# Nanobody substitutions against a bacterial riboflavin kinase

Target, bacterial riboflavin kinase: MQTVTGIITPHRGRGTRLGVPTINLPAPADIPDGVYAGYVQHQSNRYPAAVFVGAAITFGEQDRQIEAHIIDQTITLTGAVTIDLIKCIRPNQRFPNSEQLQQQMQSDIRVIKQCLQELSQNN

Starting nanobody (both chains numbered sequentially): EVQLVESGGGQVETGGSLRLSCQASGSLFILYAMAWFRQRPGKEREFVATIIPISDVTTYGSSVKGRFTISRDNAKSTVYLQMNSLKPEDTAVYYCYAERRSDESWGQGTQVTVSS

A model of the two together, with the target as the first chain:
């Protein structure tokens, strides 16, 4: 199990527009790119999450990022968080087009949800 | 970046229905939170509905809850707003909105007019 700690700051001047339960942090060099089942820890709470590690390509930006999506909740977190990477579902792959990438990601999300559901049942 | 194009607006009588569509272009649509906002005459833009990525949990503004339904089709990179039981106060320009990390995108808006 690998862990990543970071600080989430509120987006200044906009407030919480959508209340989206996602966390974005720079990815440490020692964490392999891939799609992970994991958890987000905040204060005394632990939330199941889908975690994506890899390069974020926007205009002029190619830094590696961790993008964690808290599952089945609309809570917005600020302050210190810890992301637990429980299981790598797959490494990142190249796809010929956006449609095939999104189809694979839909499958990844199903596998992640099943993995985390099984883990919660065995605890 | 994602570019958004709305369609499906128009004029409808009180009690009627409309379905708005928003086509997104760009990659990784599945990771974007998608939402609808509206701007009623003389008012600031206000939240209507959102659907978050991955879990697809939805949230609605209080004035539309129970009447409007947001949904998404990730294979078509499209988000929808089904508007039922429309009232004159629903008359507005409706905007599609997408958010991921620091990226925000707005559509150009589509007019919905509900007549008495």
């Amino acid at each position: 199990m690998q862990t990543v700690t970071g600080i989430i700051t509120p987006h200044r001047g906009r407030g919480t527009r959508l209340g989206v339960p996602t966390i974005n942090l720079p990815a440490p060099a020692d964490i392999p790119d891939g799609v992970y089942a994991g958890y987000v820890q905040h204060q005394s709470n632990r939330y199941p999450a889908a975690v994506f590690v890899g390069a974020a390509i926007t205009f002029g930006e190619q830094d590696r990022q961790i993008e964690a999506h808290i599952i089945d909740q609309t809570i917005t977190l600020t302050g210190a968080v810890t992301i637990d990477l429980i299981k790598c579902i797959r490494p990142n792959q190249r796809f010929p087009n956006s449609e095939q990438l999104q189809q694979q990601m839909q499958s990844d999300i199903r596998v992640i949800k099943q993995c985390l559901q099984e883990l919660s049942q065995n605890n | 970046e994602v570019q958004l194009v709305e369609s499906g607006g128009g004029q409808v009588e009180t009690g009627g229905s409309l379905r708005l569509s928003c086509q997104a272009s760009g990659s990784l649509f599945i990771l974007y939170a998608m939402a609808w906002f509206r701007q009623r005459p003389g008012k600031e833009r206000e939240f209507v509905a959102t659907i978050i990525p991955i879990s697809d949990v939805t949230t609605y503004g209080s004035s539309v809850k129970g009447r409007f339904t947001i949904s998404r089709d990730n294979a078509k990179s499209t988000v929808y707003l089904q508007m039922n039981s429309l009232k004159p106060e629903d008359t507005a320009v409706y905007y599609c909105y997408a958010e991921r990390r620091s990226d925000e995108s707005w559509g150009q808006g589509t007019q919905v007019t509900v007549s008495s």

All structures and outcomes here were computed, and none was measured.

## 1. I52->T and S55->W

My read on I52->T with S55->W, both in CDR2: a predicted loss in affinity. Residue 52 traded target P21 for V20. The bulky tryptophan reached target A49, K113 and L116 but left D72. Added contacts did not make a better design, and the starting sequence remained the working design.

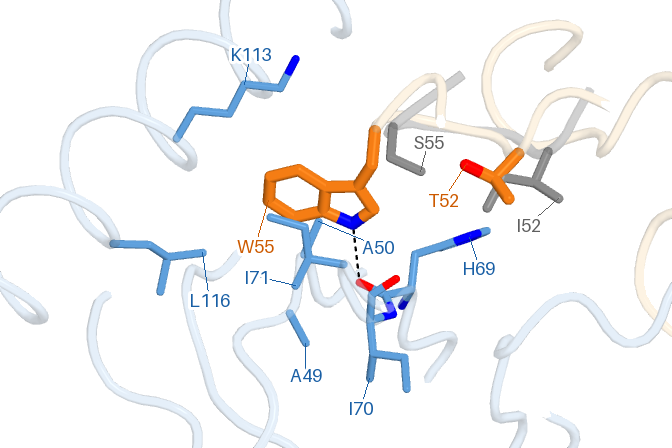
I52->T and S55->W near target H69, I71 and K113, with old side chains gray, new ones orange and target residues blue. The close-ups each come from a single predicted structure, whose polar contacts are dashed; a bond that most other predictions lack is treated as absent in the text.

## 2. L28->F and I30->L

The CDR1 variant with L28->F and I30->L showed essentially unchanged predicted binding. Phenylalanine rested against target L101 and M105, which leucine had only grazed. L30 kept the backbone hydrogen bond to target Q102 but stopped packing against it. The pair was not kept.

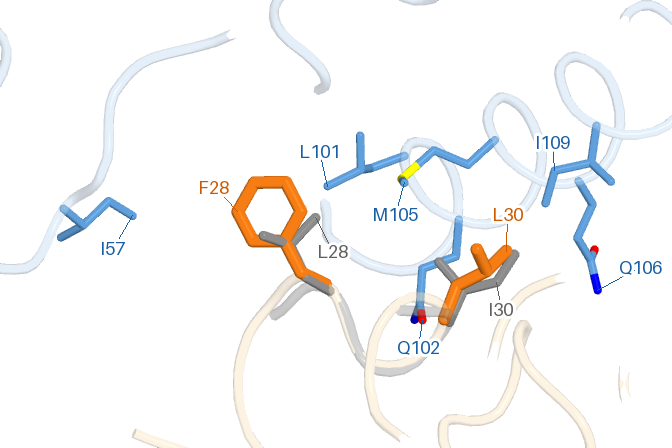
L28->F and I30->L beside target L101, Q102 and M105.

## 3. V57->I

The V57->I variant was predicted to bind better. This CDR2 side chain retained target D72 and T74 and added Q73, so the extra carbon probably let it cover more of that loop. It became the working design.

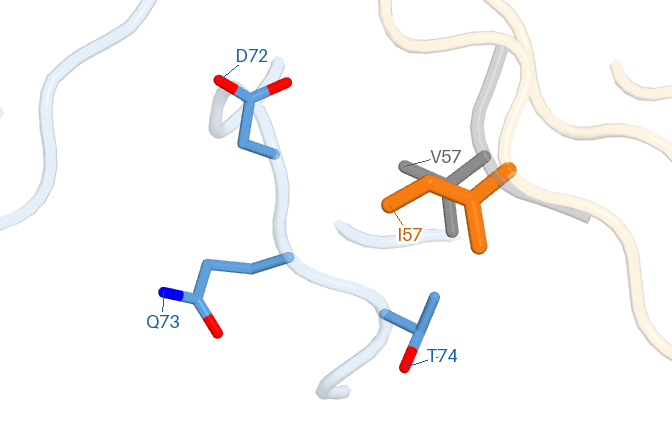
V57->I beside target D72, Q73 and T74.

## 4. L31->Q

My read on L31->Q, in CDR1: a large predicted loss. Leucine had nestled against target F52, H69 and M105, and glutamine lost F52. A polar amide probably suited this largely nonpolar patch poorly, and it was discarded.

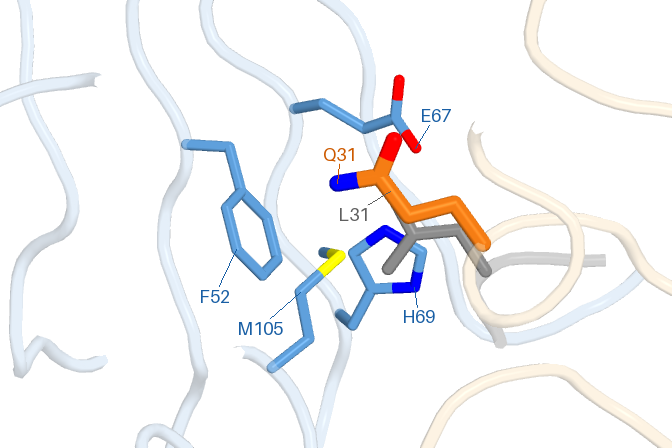
L31->Q with target F52, H69 and M105.

## 5. I30->V

The I30->V variant showed reduced predicted binding and was dropped. In CDR1, valine still touched target M105 and I109 but lost Q106 and the backbone hydrogen bond to Q102. It may have been too short to seat the loop against this helix.

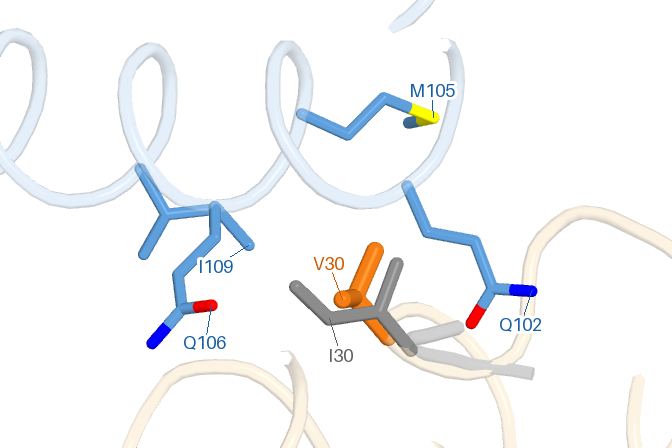
I30->V with target Q102, M105, Q106 and I109.

## 6. L28->Y and R101->G

The variant with L28->Y in CDR1 and R101->G in CDR3 was predicted to bind better. Tyrosine kept target L101 and M105 and extended to A55. Glycine gave up arginine's salt bridge to target E67, while its backbone hydrogen-bonded to R17. Either substitution could have driven the gain, and both entered the working design.

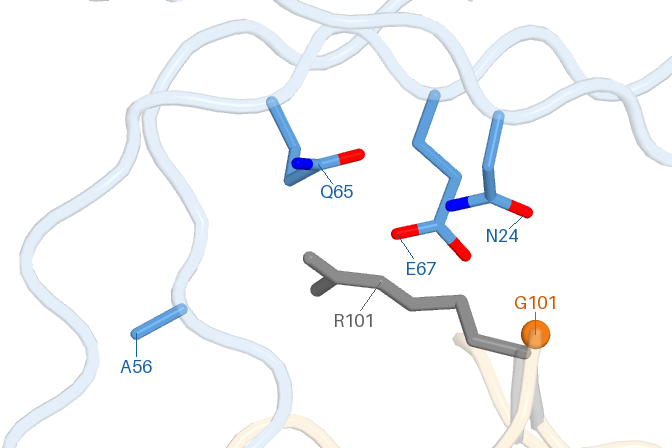
R101->G near target N24, Q65 and E67.

## 7. L31->W and R100->T

My read on L31->W in CDR1 with R100->T in CDR3: a large predicted loss. No reliable pose emerged, and both were rejected. Tryptophan may have crowded leucine's site by target F52, while threonine lacked the charge for arginine's salt bridge to target E67.

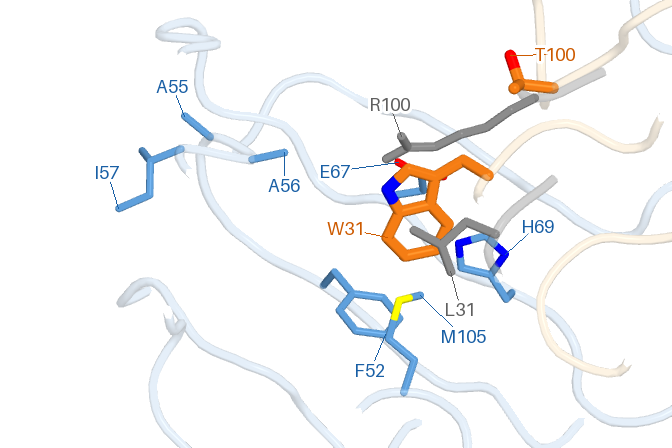
L31->W and R100->T with target F52, E67 and H69.

## 8. G26->N and L31->Y

The CDR1 variant with G26->N and L31->Y showed sharply reduced predicted binding and was set aside. The model could not place it with confidence. G26 had merely brushed target S98, making another large ring at position 31 the likelier, though unproven, cause.

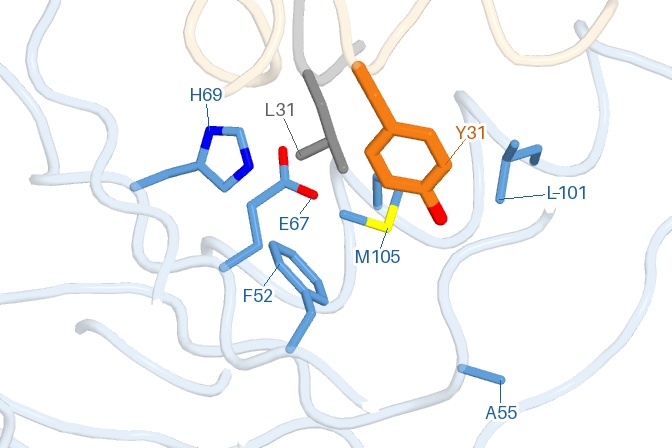
L31->Y with target F52, H69 and M105.

## 9. F29->N and I57->N

The variant with F29->N in CDR1 and I57->N in CDR2 was predicted to bind much worse. Residue 29 was marginal before and after, but N57 lost its hold on target D72, Q73 and T74. The pose shifted and binder Y28 lost its packing, suggesting that a local change could unsettle distant contacts. Neither was retained.

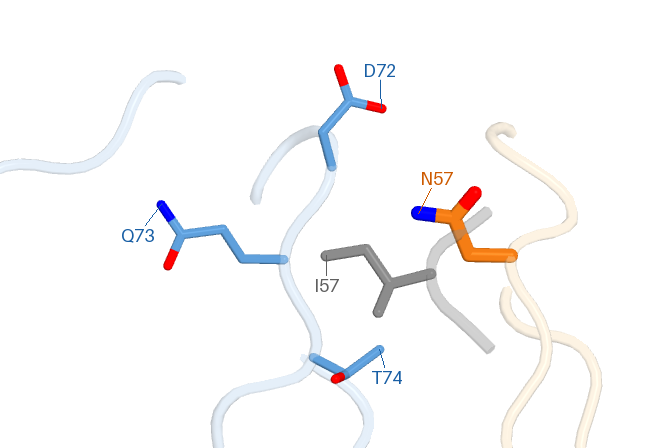
I57->N beside target D72, Q73 and T74.

## 10. E99->L and R100->W

My read on E99->L with R100->W, both in CDR3: a large predicted loss. The complex had no dependable pose, and the pair was discarded. Binder E99 and R100 had formed salt bridges to target R17 and E67 respectively, which neither uncharged replacement could supply.

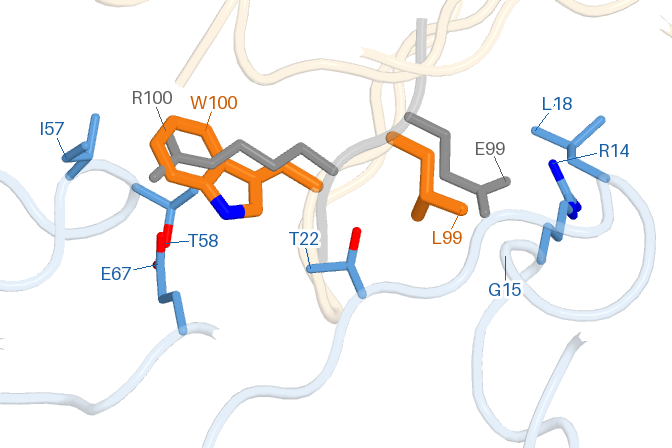
E99->L and R100->W with target L18, T22 and E67.

## 11. Y28->P

The Y28->P variant showed reduced predicted binding and was not adopted. Proline held target M105 but lost A55 and L101, and binder R100 lost its hydrogen bonds to the backbone of target A55 and A56. Proline's short reach and rigidity probably suited CDR1 poorly here.

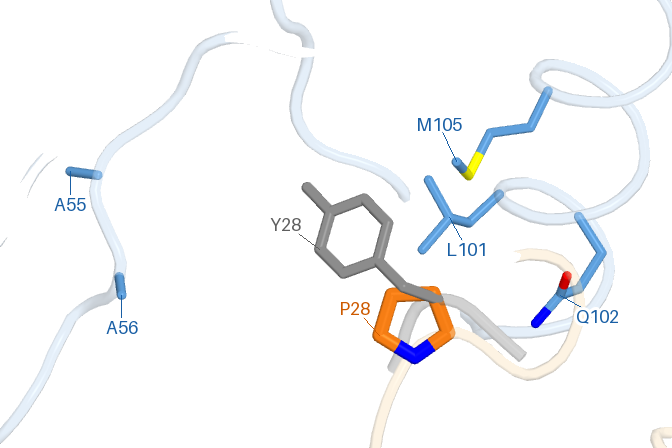
Y28->P with target A55, L101 and M105.

## 12. Y28->E and S102->G

The variant with Y28->E in CDR1 and S102->G in CDR3 was predicted to bind much worse. Glutamate kept only target M105, and binder R100 again lost its hydrogen bonds to the target backbone. Residue 102 stayed peripheral, so a charge on a nonpolar patch was the likelier problem. Both were dropped.

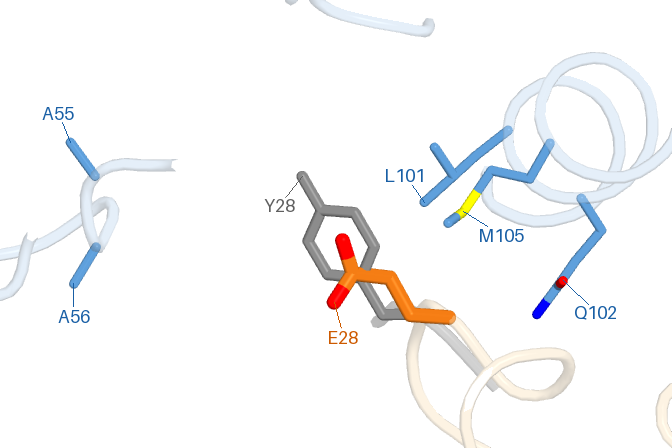
Y28->E with target A55, L101 and M105.

## 13. P53->Y and I54->T

My read on P53->Y with I54->T, both in CDR2: a large predicted loss. Both positions left target H69, and residue 54 also left F52. Threonine gained hydrogen bonds to the backbone of target I70 and D72, but these apparently could not replace the lost packing. The working design stood.

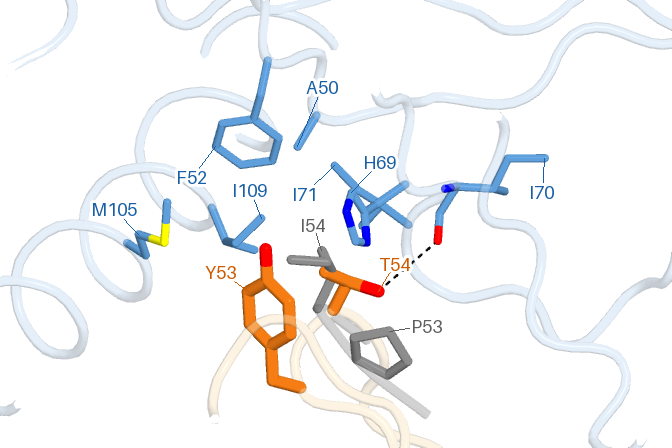
P53->Y and I54->T with target F52, H69, I70 and I109.

## 14. I30->F and I57->S

The variant with I30->F in CDR1 and I57->S in CDR2 showed greatly reduced predicted binding. It yielded no trustworthy pose and was rejected. The pair replaced isoleucines that had gripped the target's M105 helix and D72 loop, so either could have been responsible.

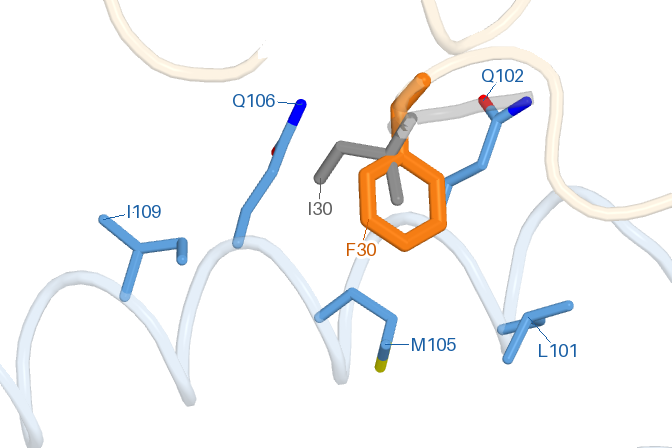
I30->F with target Q102, M105 and I109.

## 15. R100->N

The R100->N variant was predicted to bind much worse. In CDR3, arginine had paired with target E67, lain against target I57 and hydrogen-bonded to the backbone of A55 and A56. Asparagine only skimmed the surface and was not kept. This lone substitution suggested that arginine's length and charge mattered.

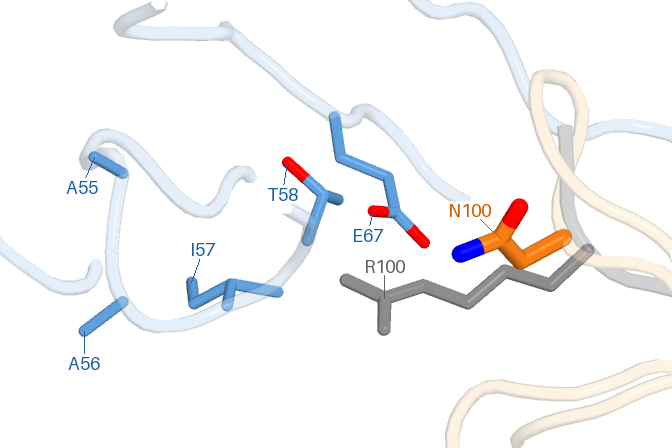
R100->N with target A55, A56, I57 and E67.

## 16. S55->T

My read on S55->T, in CDR2: a large predicted loss. Serine's hydrogen bond to the backbone of target D72 disappeared, as did binder I54's contact with target F52. Threonine's branch may have disturbed the local geometry, though the contacts did not explain why step 1's tryptophan variant suffered less. Serine stayed.

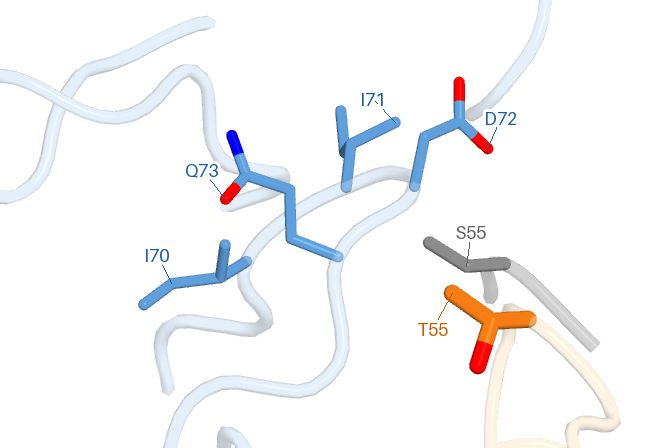
S55->T beside target I70, I71 and D72.

## 17. I30->F

The I30->F variant showed greatly reduced predicted binding and was discarded. Phenylalanine retained only target M105, losing Q102, Q106 and I109, and its CDR1 neighbor L31 lost M105. The ring was probably too bulky, and could by itself have accounted for step 14.

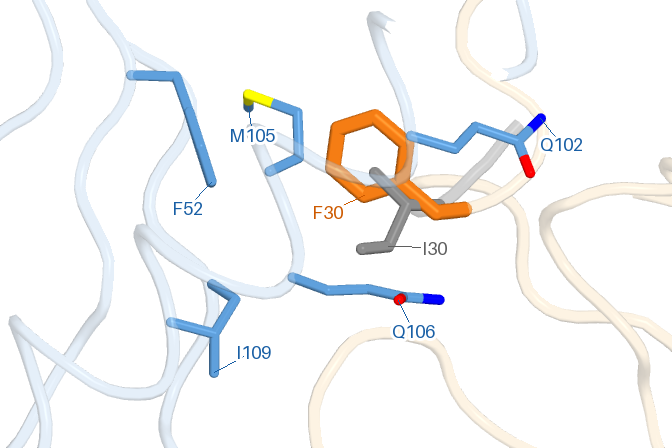
I30->F with target Q102, M105, Q106 and I109.

## 18. G26->S and Y97->D

The variant with G26->S in CDR1 and Y97->D in CDR3 was predicted to bind much worse. Residue 26 remained at the fringe. Tyrosine had packed against target L18 and hydrogen-bonded to the backbone of T16, whereas aspartate made no lasting contact, plausibly the main cost. Neither was adopted.

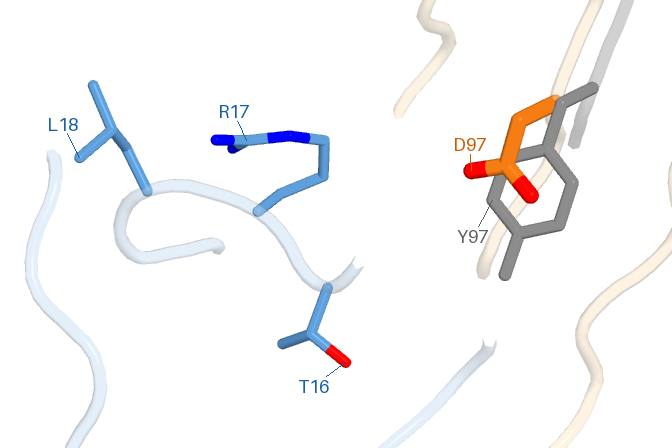
Y97->D beside target T16, R17 and L18.

## The final design

The best design came from step 6 and carried L28->Y, V57->I and R101->G. It had a confidently modelled interface and was predicted to bind far better than the start.

Final sequence: EVQLVESGGGQVETGGSLRLSCQASGSYFILYAMAWFRQRPGKEREFVATIIPISDITTYGSSVKGRFTISRDNAKSTVYLQMNSLKPEDTAVYYCYAERGSDESWGQGTQVTVSS

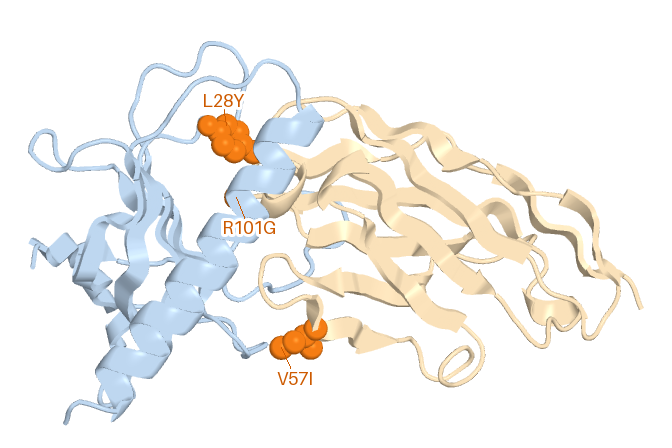
The final complex, with the target pale blue, the binder pale orange and side chains that differ from the start as orange spheres.

## What this target wants from a binder

The predictions favor nonpolar packing around target F52, H69 and the M105 helix. Binder positions 30 and 31 did best with midsized aliphatic side chains: isoleucine or perhaps leucine at 30, and leucine at 31. Position 28 accommodated an aromatic ring, with tyrosine in the best design.

In CDR2, they favor P53 and I54 against target H69, serine at 55 for the backbone of target D72, and isoleucine at 57 along the same loop.

In CDR3, they favor arginine at 100, reaching target E67 and the backbone of A55 and A56. Binder Y97 on target L18 and binder E99 opposite target R17 also looked worth keeping, though each was changed only in a pair. The salt bridge from position 101 was dispensable alongside Y28.

The predictions argue against rings at 30 and probably 31, valine at 30, glutamine at 31, threonine at 55, and proline or probably glutamate at 28. They also disfavor losing the arginine at 100 and, less certainly, placing small polar residues at 54 or 57.